The target was the bacterial cellobiose PTS family porter IIA component.

Target sequence: MKKEDLQLAAFEIILNSGNARTLVHEAFNAMRDKNNQLAKQKLQEANDELLKAHQAQTDLLQEYANGTEIEMEIIMVHAQDHLMTTMTLREVAIEMLTLYQKVNEKGISS

Starting nanobody (VHH), numbered sequentially along the chain: DVQLVESGGGLVQAGGSLRLSCAASGFTFSNDDMYWGRQAPGKGREWVSGINPDGSIIAYASSVKGRFTISRDNAKNTLYLQMNNLKPEDTALYYCARTNLLEDGLVYWGQGTQVTVSS

Backbone model:
């Protein structure tokens, strides 16, 4: 695998994961504003962005499985960390949406 | 606070050239990765090119490699995209973006500048 191809994959993962992370934060904002429908929409949009980043990761793993020599660079390590932490953040946000919905039903949040 | 203002779009004949600019403010431009993306009618937003802080790492989508050149001027807080040999399929709203990878990893997009390539 050419060094340029690895750098391209890393940029794609970082951008799509970062866009997803922005959308997750917008979902939290919507939850705080009692707009659970918008929050759900933002979390779905974040998932769509994460699928793009995950595809780049999957393509890299297929190259490895096909015996391609891959010289790992720090930018790709950062890209993987960014992707995995963003996926985790979205999973937490989904659970938080459920919590906000229950709190709003009881009239506790204002 | 973070502002990204794209300019330089317009109507151009196929085979022509345009140079897009993105004026950045509200963050330390020289510390961030910068990107160009685009959104064509009926399609999702796709990335076009990326450049790291000192310009030593540059990547292009395969559809624009060899025709587009990304560059940055850290002294002027400005990102550029030189687009040559433009094709009708390059018609899109072009956005610049920055990532805050050293802090929270959020992506900030500008409002975009329209590029229309006629045959």
């Amino acid at each position: 695998m050419k060094k340029e191809d690895l750098q391209l994959a890393a940029f794609e993962i970082i951008l799509n994961s970062g866009n997803a992370r922005t959308l997750v934060h917008e979902a939290f904002n919507a939850m705080r504003d009692k707009n659970n429908q918008l929050a759900k929409q933002k979390l779905q949009e974040a998932n769509d962005e994460l699928l793009k980043a995950h595809q780049a990761q999957t393509d890299l793993l297929q190259e490895y499985a096909n015996g391609t020599e891959i010289e790992m660079e720090i930018i790709m390590v950062h890209a993987q960390d960014h992707l995995m932490t963003t996926m985790t953040l979205r999973e937490v946000a989904i659970e938080m949406l459920t919590l906000y919905q229950k709190v709003n039903e009881k009239g506790i949040s204002s | 606070d973070v502002q990204l203002v794209e300019s330089g779009g317009g109507l151009v004949q196929a085979g022509g050239s345009l140079r897009l600019s993105c004026a950045a403010s509200g963050f330390t431009f020289s510390n961030d990765d910068m990107y160009w993306g685009r959104q064509a009618p009926g399609k999702g937003r796709e990335w076009v090119s990326g450049i790291n802080p000192d310009g030593s790492i540059i990547a292009y989508a395969s559809s624009v490699k060899g025709r587009f050149t990304i560059s940055r001027d850290n002294a002027k807080n400005t990102l550029y995209l030189q687009m040559n040999n433009l094709k009708p399929e390059d018609t899109a709203l072009y956005y610049c973006a920055r990532t805050n990878l050293l802090e929270d990893g959020l992506v900030y997009w500008g409002q975009g500048t329209q590029v229309t390539v006629s045959s």

All structures and binding outcomes described here were computed predictions, not measurements.

## Mutant 1: Gly50Trp and Gly105Tyr

The first mutant combined Gly50Trp in the binder's CDR2 loop with Gly105Tyr in CDR3 and was predicted to bind more weakly than the starting design. Both substitutions put a large ring where there had been no side chain. Neither design could be placed reliably on the target, so contacts offered no explanation, and the starting sequence remained the working design.

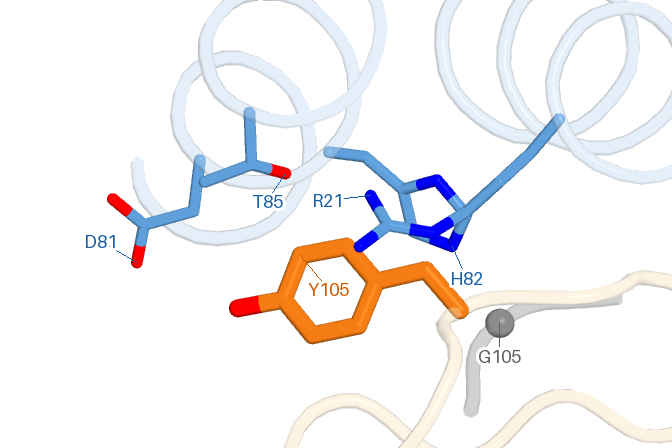
Gly105Tyr with target Arg21, Asp81, His82 and Thr85, showing the old side chain in gray, the new one in orange and target residues in blue. In every panel, a dashed line is a polar contact in that particular model; only those that persist from model to model count as bonds in the text.

## Mutant 2: Gly50Asp and Val107Leu

With Gly50Asp in CDR2 and Val107Leu in CDR3, computed binding went down. One substitution introduced a negative charge and the other lengthened a hydrophobic side chain. The binding geometry was still uncertain, and the loss could not be assigned to either.

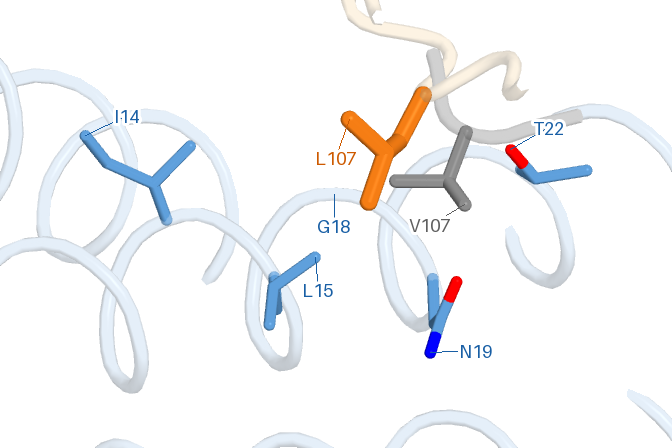
Val107Leu alongside target Ile14, Leu15, Gly18, Asn19 and Thr22.

## Mutant 3: Asn52Leu

The single CDR2 substitution Asn52Leu came out behind the starting design in the prediction. Exchanging a polar amide for a hydrocarbon of similar size produced no well-defined complex, which left the cause unresolved.

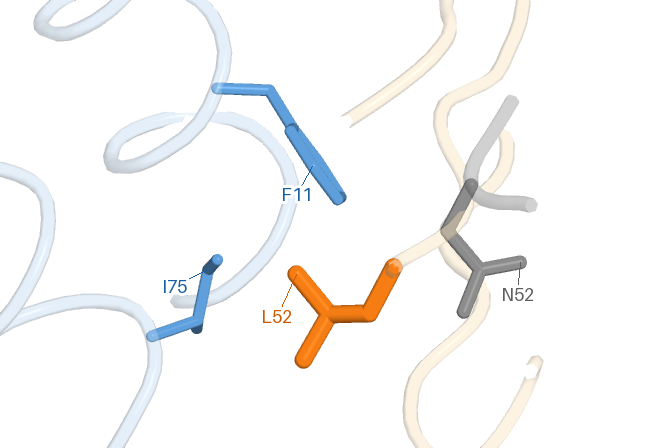
Asn52Leu with target Phe11 and Ile75.

## Mutant 4: Ala59Met and Asp104Tyr

Pairing Ala59Met in CDR2 with Asp104Tyr in CDR3 weakened predicted binding. The pair added bulk to two loops and removed a negative charge, but yielded no dependable contacts to interpret. The starting sequence was retained.

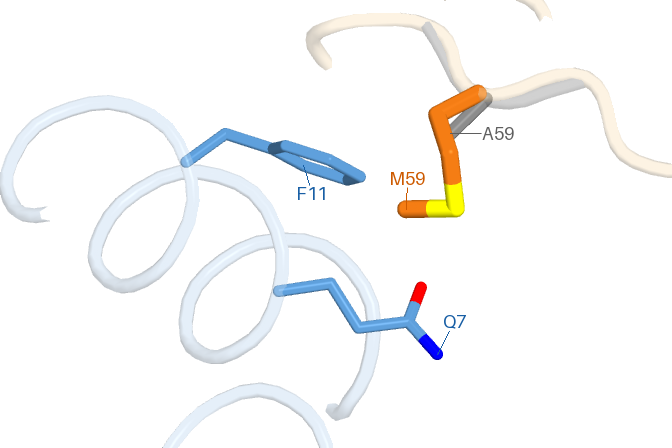
Ala59Met with target Gln7 and Phe11, the previous binder superimposed on the new pose.

## Mutant 5: Asp33Tyr

The mutant carrying Asp33Tyr in CDR1 was predicted to bind more tightly, and it became the working design. The binder now adopted a credible orientation, with Tyr33 resting against Phe11 and Ile75 on the target's helices. An aromatic ring probably suited these nonpolar residues better than a short carboxylate, which is costly to withdraw from water.

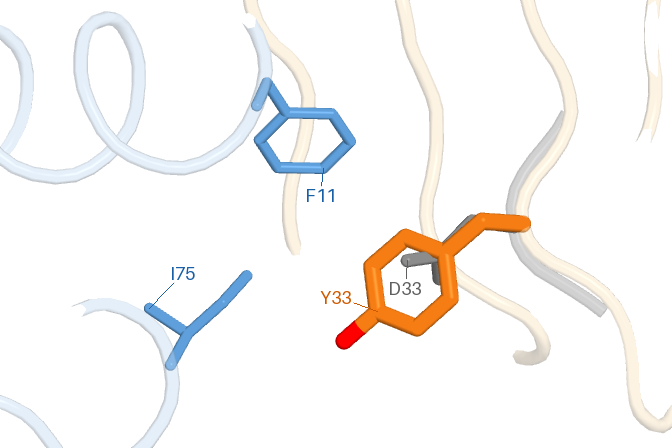
Asp33Tyr beside target Phe11 and Ile75.

## Mutant 6: Gly105Ser and Leu106Phe

The adjacent CDR3 substitutions Gly105Ser and Leu106Phe sent computed binding down sharply and were discarded. In the working design, Gly105 had grazed target Gly18, Arg21 and His82, while Leu106 lay against target Arg21, Thr22 and His25. The mutant no longer had a reliable placement. This stretch of loop may have lacked room for the serine or the rigid ring, although their effects were not separated.

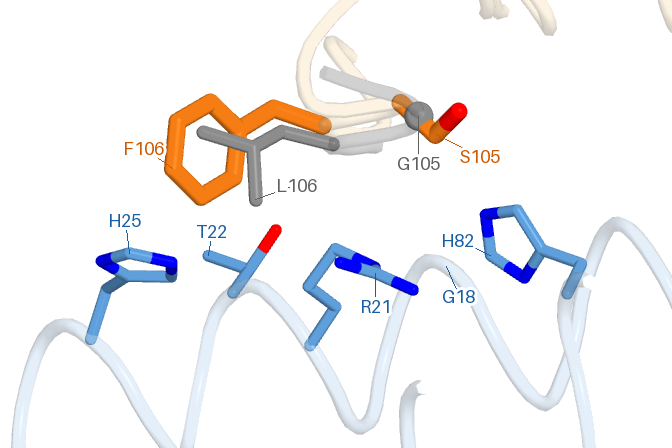
Gly105Ser and Leu106Phe with target Gly18, Arg21, Thr22, His25 and His82.

## Mutant 7: Thr99Val and Leu106Arg

Thr99Val and Leu106Arg, both in CDR3, came out ahead in the prediction and were carried forward with Tyr33. Whereas Thr99 had only brushed target Ile14, Val99 packed against it, consistent with a methyl group suiting that nonpolar neighbor better than a hydroxyl. Arg106 kept the leucine's contacts with target Arg21, Thr22 and His25, perhaps through its long aliphatic stem.

Elsewhere, binder Tyr33, Ile57 and Leu101 gained packing against target Ile14, Ile75 and His82, respectively. This suggested a closer overall fit, for which neither substitution could be credited alone.

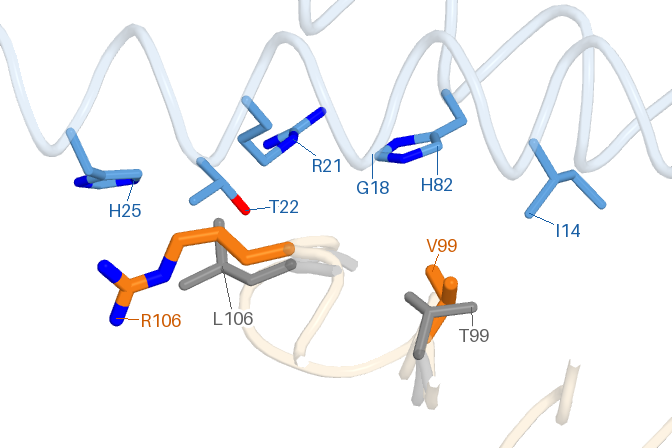
Thr99Val and Leu106Arg with target Ile14, Gly18, Arg21, Thr22, His25 and His82.

## Mutant 8: Leu101Gly

After Leu101Gly in CDR3, the binder was predicted to bind more weakly. Leu101 had nestled against target Ile14, His78 and His82, whereas glycine made only glancing contact with the histidines. The backbone hydrogen bond from binder Gly105 to target His82 also disappeared. New packing of binder Tyr33 against target His78 and a backbone hydrogen bond from binder Asp104 to target Arg21 apparently did not compensate. The leucine, which probably both filled space and steadied the loop, was kept.

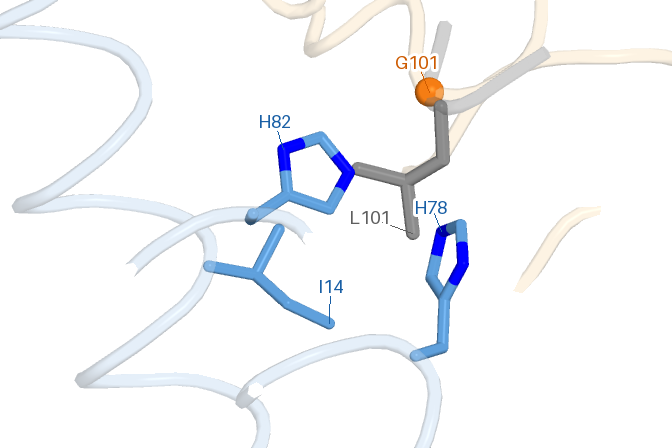
Leu101Gly with target Ile14, His78 and His82.

## Mutant 9: Tyr33Asn and Gly50Asp

Combining Tyr33Asn in CDR1 with Gly50Asp in CDR2 left the mutant far behind in the prediction, with no trustworthy binding geometry. Tyr33 had covered target Phe11, Ile14 and Ile75, and Gly50 had sat just within reach of the same phenylalanine. Both replacements were polar and probably ill suited to this hydrophobic patch, though their separate costs were unknown.

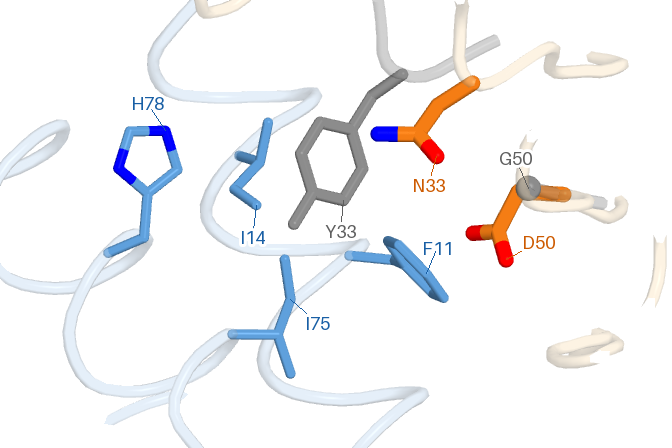
Tyr33Asn and Gly50Asp with target Phe11, Ile14, Ile75 and His78.

## Mutant 10: Tyr33Phe and Ile58Thr

Tyr33Phe in CDR1 together with Ile58Thr in CDR2 left computed binding essentially unchanged, and the working design stood. Phe33 preserved the packing against target Phe11, Ile14 and Ile75, suggesting that the ring mattered more than the hydroxyl. Ile58 had only skimmed target Gln7 and Phe11, and Thr58 made no persistent contact. Binder Ile57 also lost its packing against target Ile75.

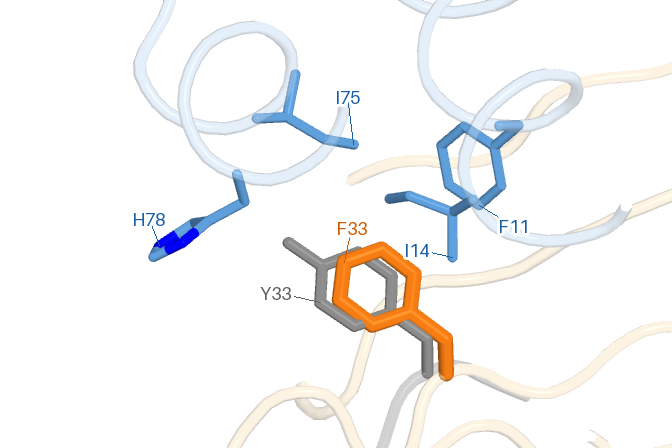
Tyr33Phe alongside target Phe11, Ile14, Ile75 and His78.

## Mutant 11: Ile51Phe and Arg106Gly

When Ile51Phe in CDR2 was joined by Arg106Gly in CDR3, computed binding went down. Binder position 51 made marginal contact with target Phe11 both before and after. Gly106, however, gave up the arginine's packing against target Arg21, Thr22 and His25 and merely brushed target Gly18, Arg21 and Thr22. Binder Trp47 lost its hydrogen bond to target Glu12, and binder Ala59 its packing against target Leu8. Removal of the arginine seemed the likelier cause, but it was not tested alone.

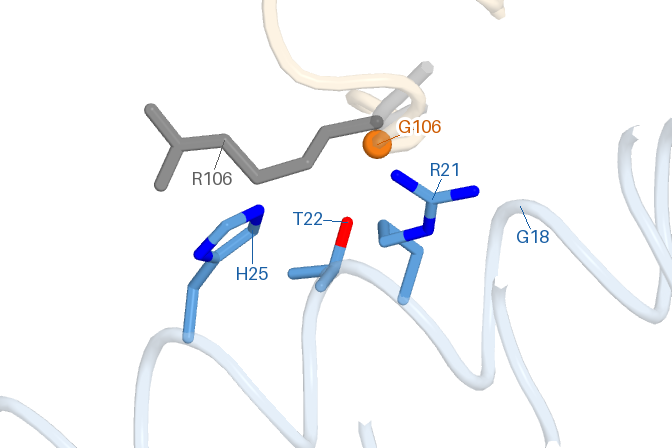
Arg106Gly with target Gly18, Arg21, Thr22 and His25.

## Mutant 12: Ile58Thr

On its own, Ile58Thr came out about level with the working design in the prediction and was not adopted. The threonine kept a faint contact with target Phe11 but none with Gln7, and binder Ile57 again ceased to pack against target Ile75. Both that contact and the isoleucine at position 58 therefore appeared to contribute little.

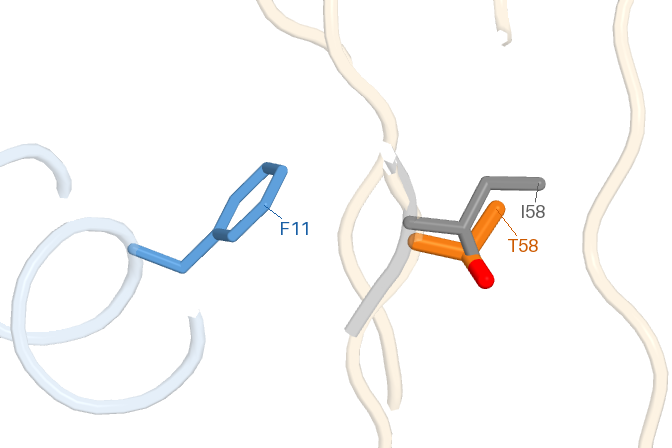
Ile58Thr beside target Phe11.

## Mutant 13: Tyr33Asp

Tyr33Asp, which restored the starting CDR1 residue, caused a large fall in predicted binding. Where the ring had packed against target Phe11, Ile14 and Ile75, aspartate scarcely reached the first two. This single substitution reinforced the inference that the patch favored a broad nonpolar surface over a small charged group.

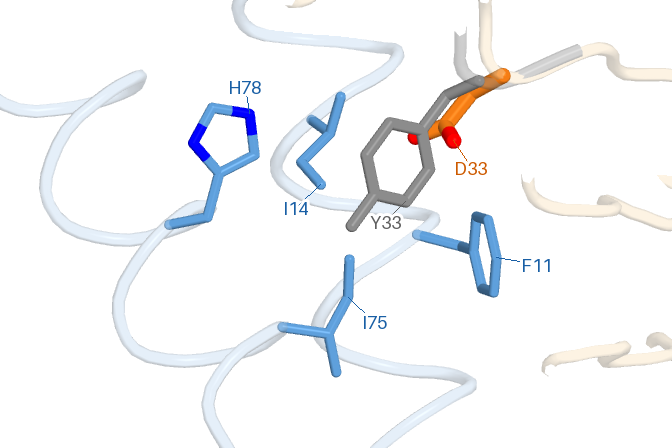
Tyr33Asp with target Phe11, Ile14, Ile75 and His78.

## Mutant 14: Asp32Ser and Val107Ala

The mutant with Asp32Ser in CDR1 and Val107Ala in CDR3 was predicted to bind more tightly and became the working design. Binder position 32 had no lasting target contact in either form. Ala107 gave up the valine's packing against target Leu15, but stayed against Gly18 and Asn19 and kept its backbone hydrogen bonds to the target's Gly18 backbone and Thr22. Binder Val99 now reached target Leu15 instead.

The smaller side chain may have let CDR3 settle more comfortably along the helix. An indirect benefit from removing the charge at position 32 could not be excluded.

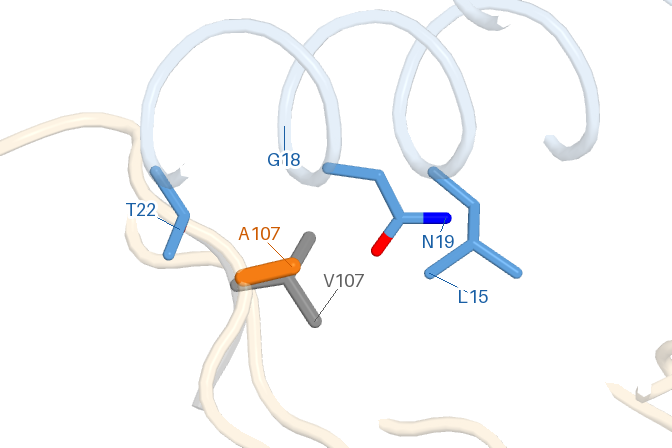
Val107Ala with target Leu15, Gly18, Asn19 and Thr22.

## Mutant 15: Gly50Val

Gly50Val in CDR2 came out far behind the new working design in the prediction. Valine packed against target Phe11, which glycine had hardly touched, but binder Tyr33 lost its packing against target Ile14, as did binder Ala59 against target Leu8. The branched side chain probably acted as a wedge, gaining a local contact at its neighbors' expense.

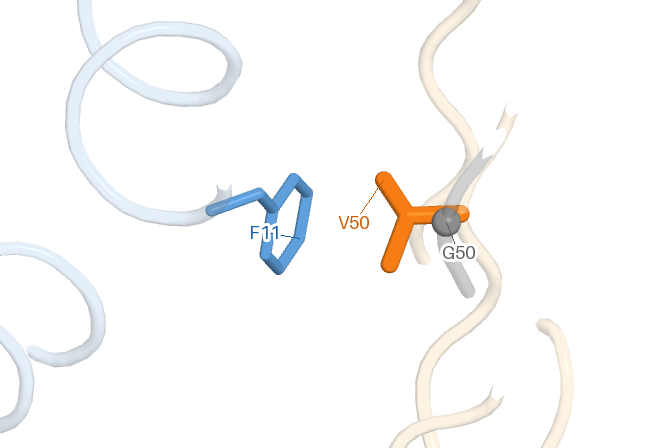
Gly50Val beside target Phe11.

## Mutant 16: Asn52Tyr and Leu101Asn

Introducing Asn52Tyr in CDR2 and Leu101Asn in CDR3 lowered computed binding. Tyr52 exchanged the asparagine's slight contact with target Phe11 for packing against target Ile75. Asn101 lay against target His82 and hydrogen-bonded to it, but lacked the leucine's contacts with target Ile14 and His78. The lost nonpolar coverage may have outweighed these gains, in keeping with Leu101Gly, although Tyr52 could also have contributed.

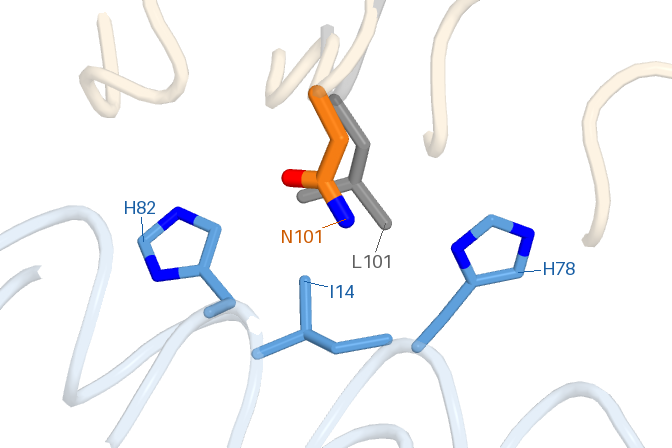
Leu101Asn alongside target Ile14, His78 and His82.

## Mutant 17: Leu101Phe and Gly105Pro

With Leu101Phe and Gly105Pro in CDR3, the binder was predicted to bind much more weakly. The contacts did not explain this. Phe101 met target Ile14, His78 and His82 as leucine had, while Pro105 retained the backbone hydrogen bond to target His82 and added packing against it and Arg21. Crowding by the larger ring or backbone strain from proline was possible, but neither was demonstrated.

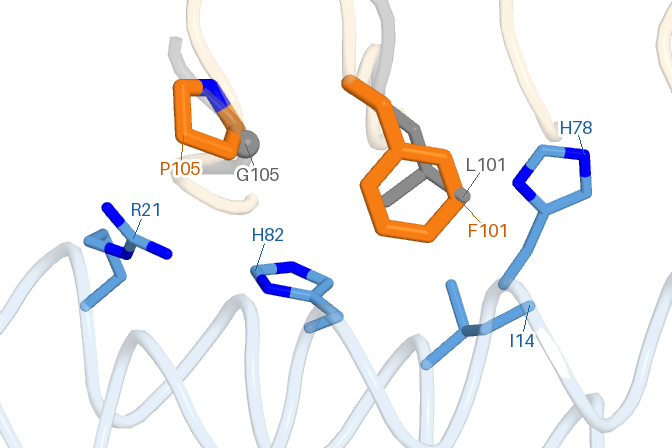
Leu101Phe and Gly105Pro with target Ile14, Arg21, His78 and His82.

## Mutant 18: Tyr35Lys and Ala59Val

Tyr35Lys in CDR1 and Ala59Val in CDR2 together drove computed binding steeply down. Tyr35 had packed against target Phe11 and Leu15 and hydrogen-bonded to the Phe11 backbone, whereas lysine kept only the Leu15 contact. Val59 met target Phe11 and Glu12 in place of the alanine's partners, Leu8 and Phe11.

The binder also shifted. Its Arg45 formed a salt bridge with target Glu26, and its Tyr33 lost packing against target Ile14. Its Trp47 traded packing against target Leu8 and a hydrogen bond to Glu12 for equivalent contacts with target Leu15 and Asn16. The new interactions apparently could not replace the original fit, which either substitution might have disturbed.

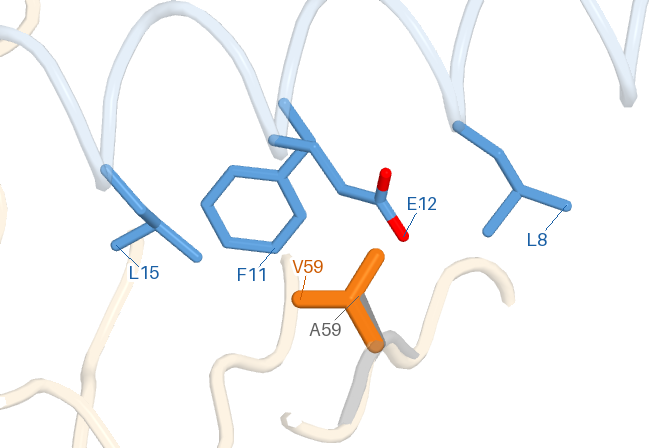
Ala59Val with target Leu8, Phe11, Glu12 and Leu15, the previous binder superimposed on the new pose.

## The final design

The best design overall was mutant 14, which carried Asp32Ser, Asp33Tyr, Thr99Val, Leu106Arg and Val107Ala. It was predicted to bind far more tightly than the starting nanobody, and its interface was modeled with confidence.

Final sequence: DVQLVESGGGLVQAGGSLRLSCAASGFTFSNSYMYWGRQAPGKGREWVSGINPDGSIIAYASSVKGRFTISRDNAKNTLYLQMNNLKPEDTALYYCARVNLLEDGRAYWGQGTQVTVSS

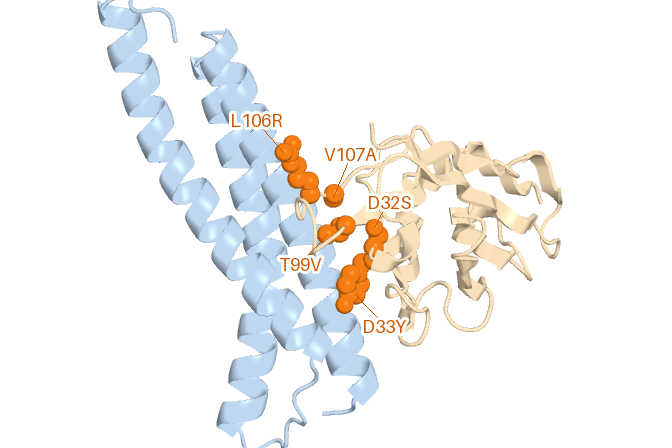
The final complex, with the target in pale blue, the binder in pale orange and side chains that differ from the start as orange spheres.

## What the predictions favored

The predictions favored nonpolar coverage of the target patch formed by Phe11, Ile14, Leu15 and Ile75. The clearest preference was for an aromatic ring at binder position 33, where tyrosine and phenylalanine appeared comparable. Binder Tyr35 and Val99 extended this coverage, and Leu101 linked target Ile14 to His78 and His82. Binder Ile57 and the small Ala59 flanked the patch. The framework residues Trp47 and Trp109, which were never varied, supplied further packing and hydrogen bonds to target Glu12 and Asn19, respectively.

Further along CDR3, the favored arrangement was glycine at 105, a long side chain such as arginine at 106 and a small one such as alanine at 107, with the backbone hydrogen-bonding to target Gly18, Thr22 and His82. These preferences were less certain because they rested on paired substitutions.

The predictions argued most directly against aspartate at binder position 33, removal of the side chain at 101 and added bulk at 50, where every mutant that replaced glycine fell behind, even when it gained a contact.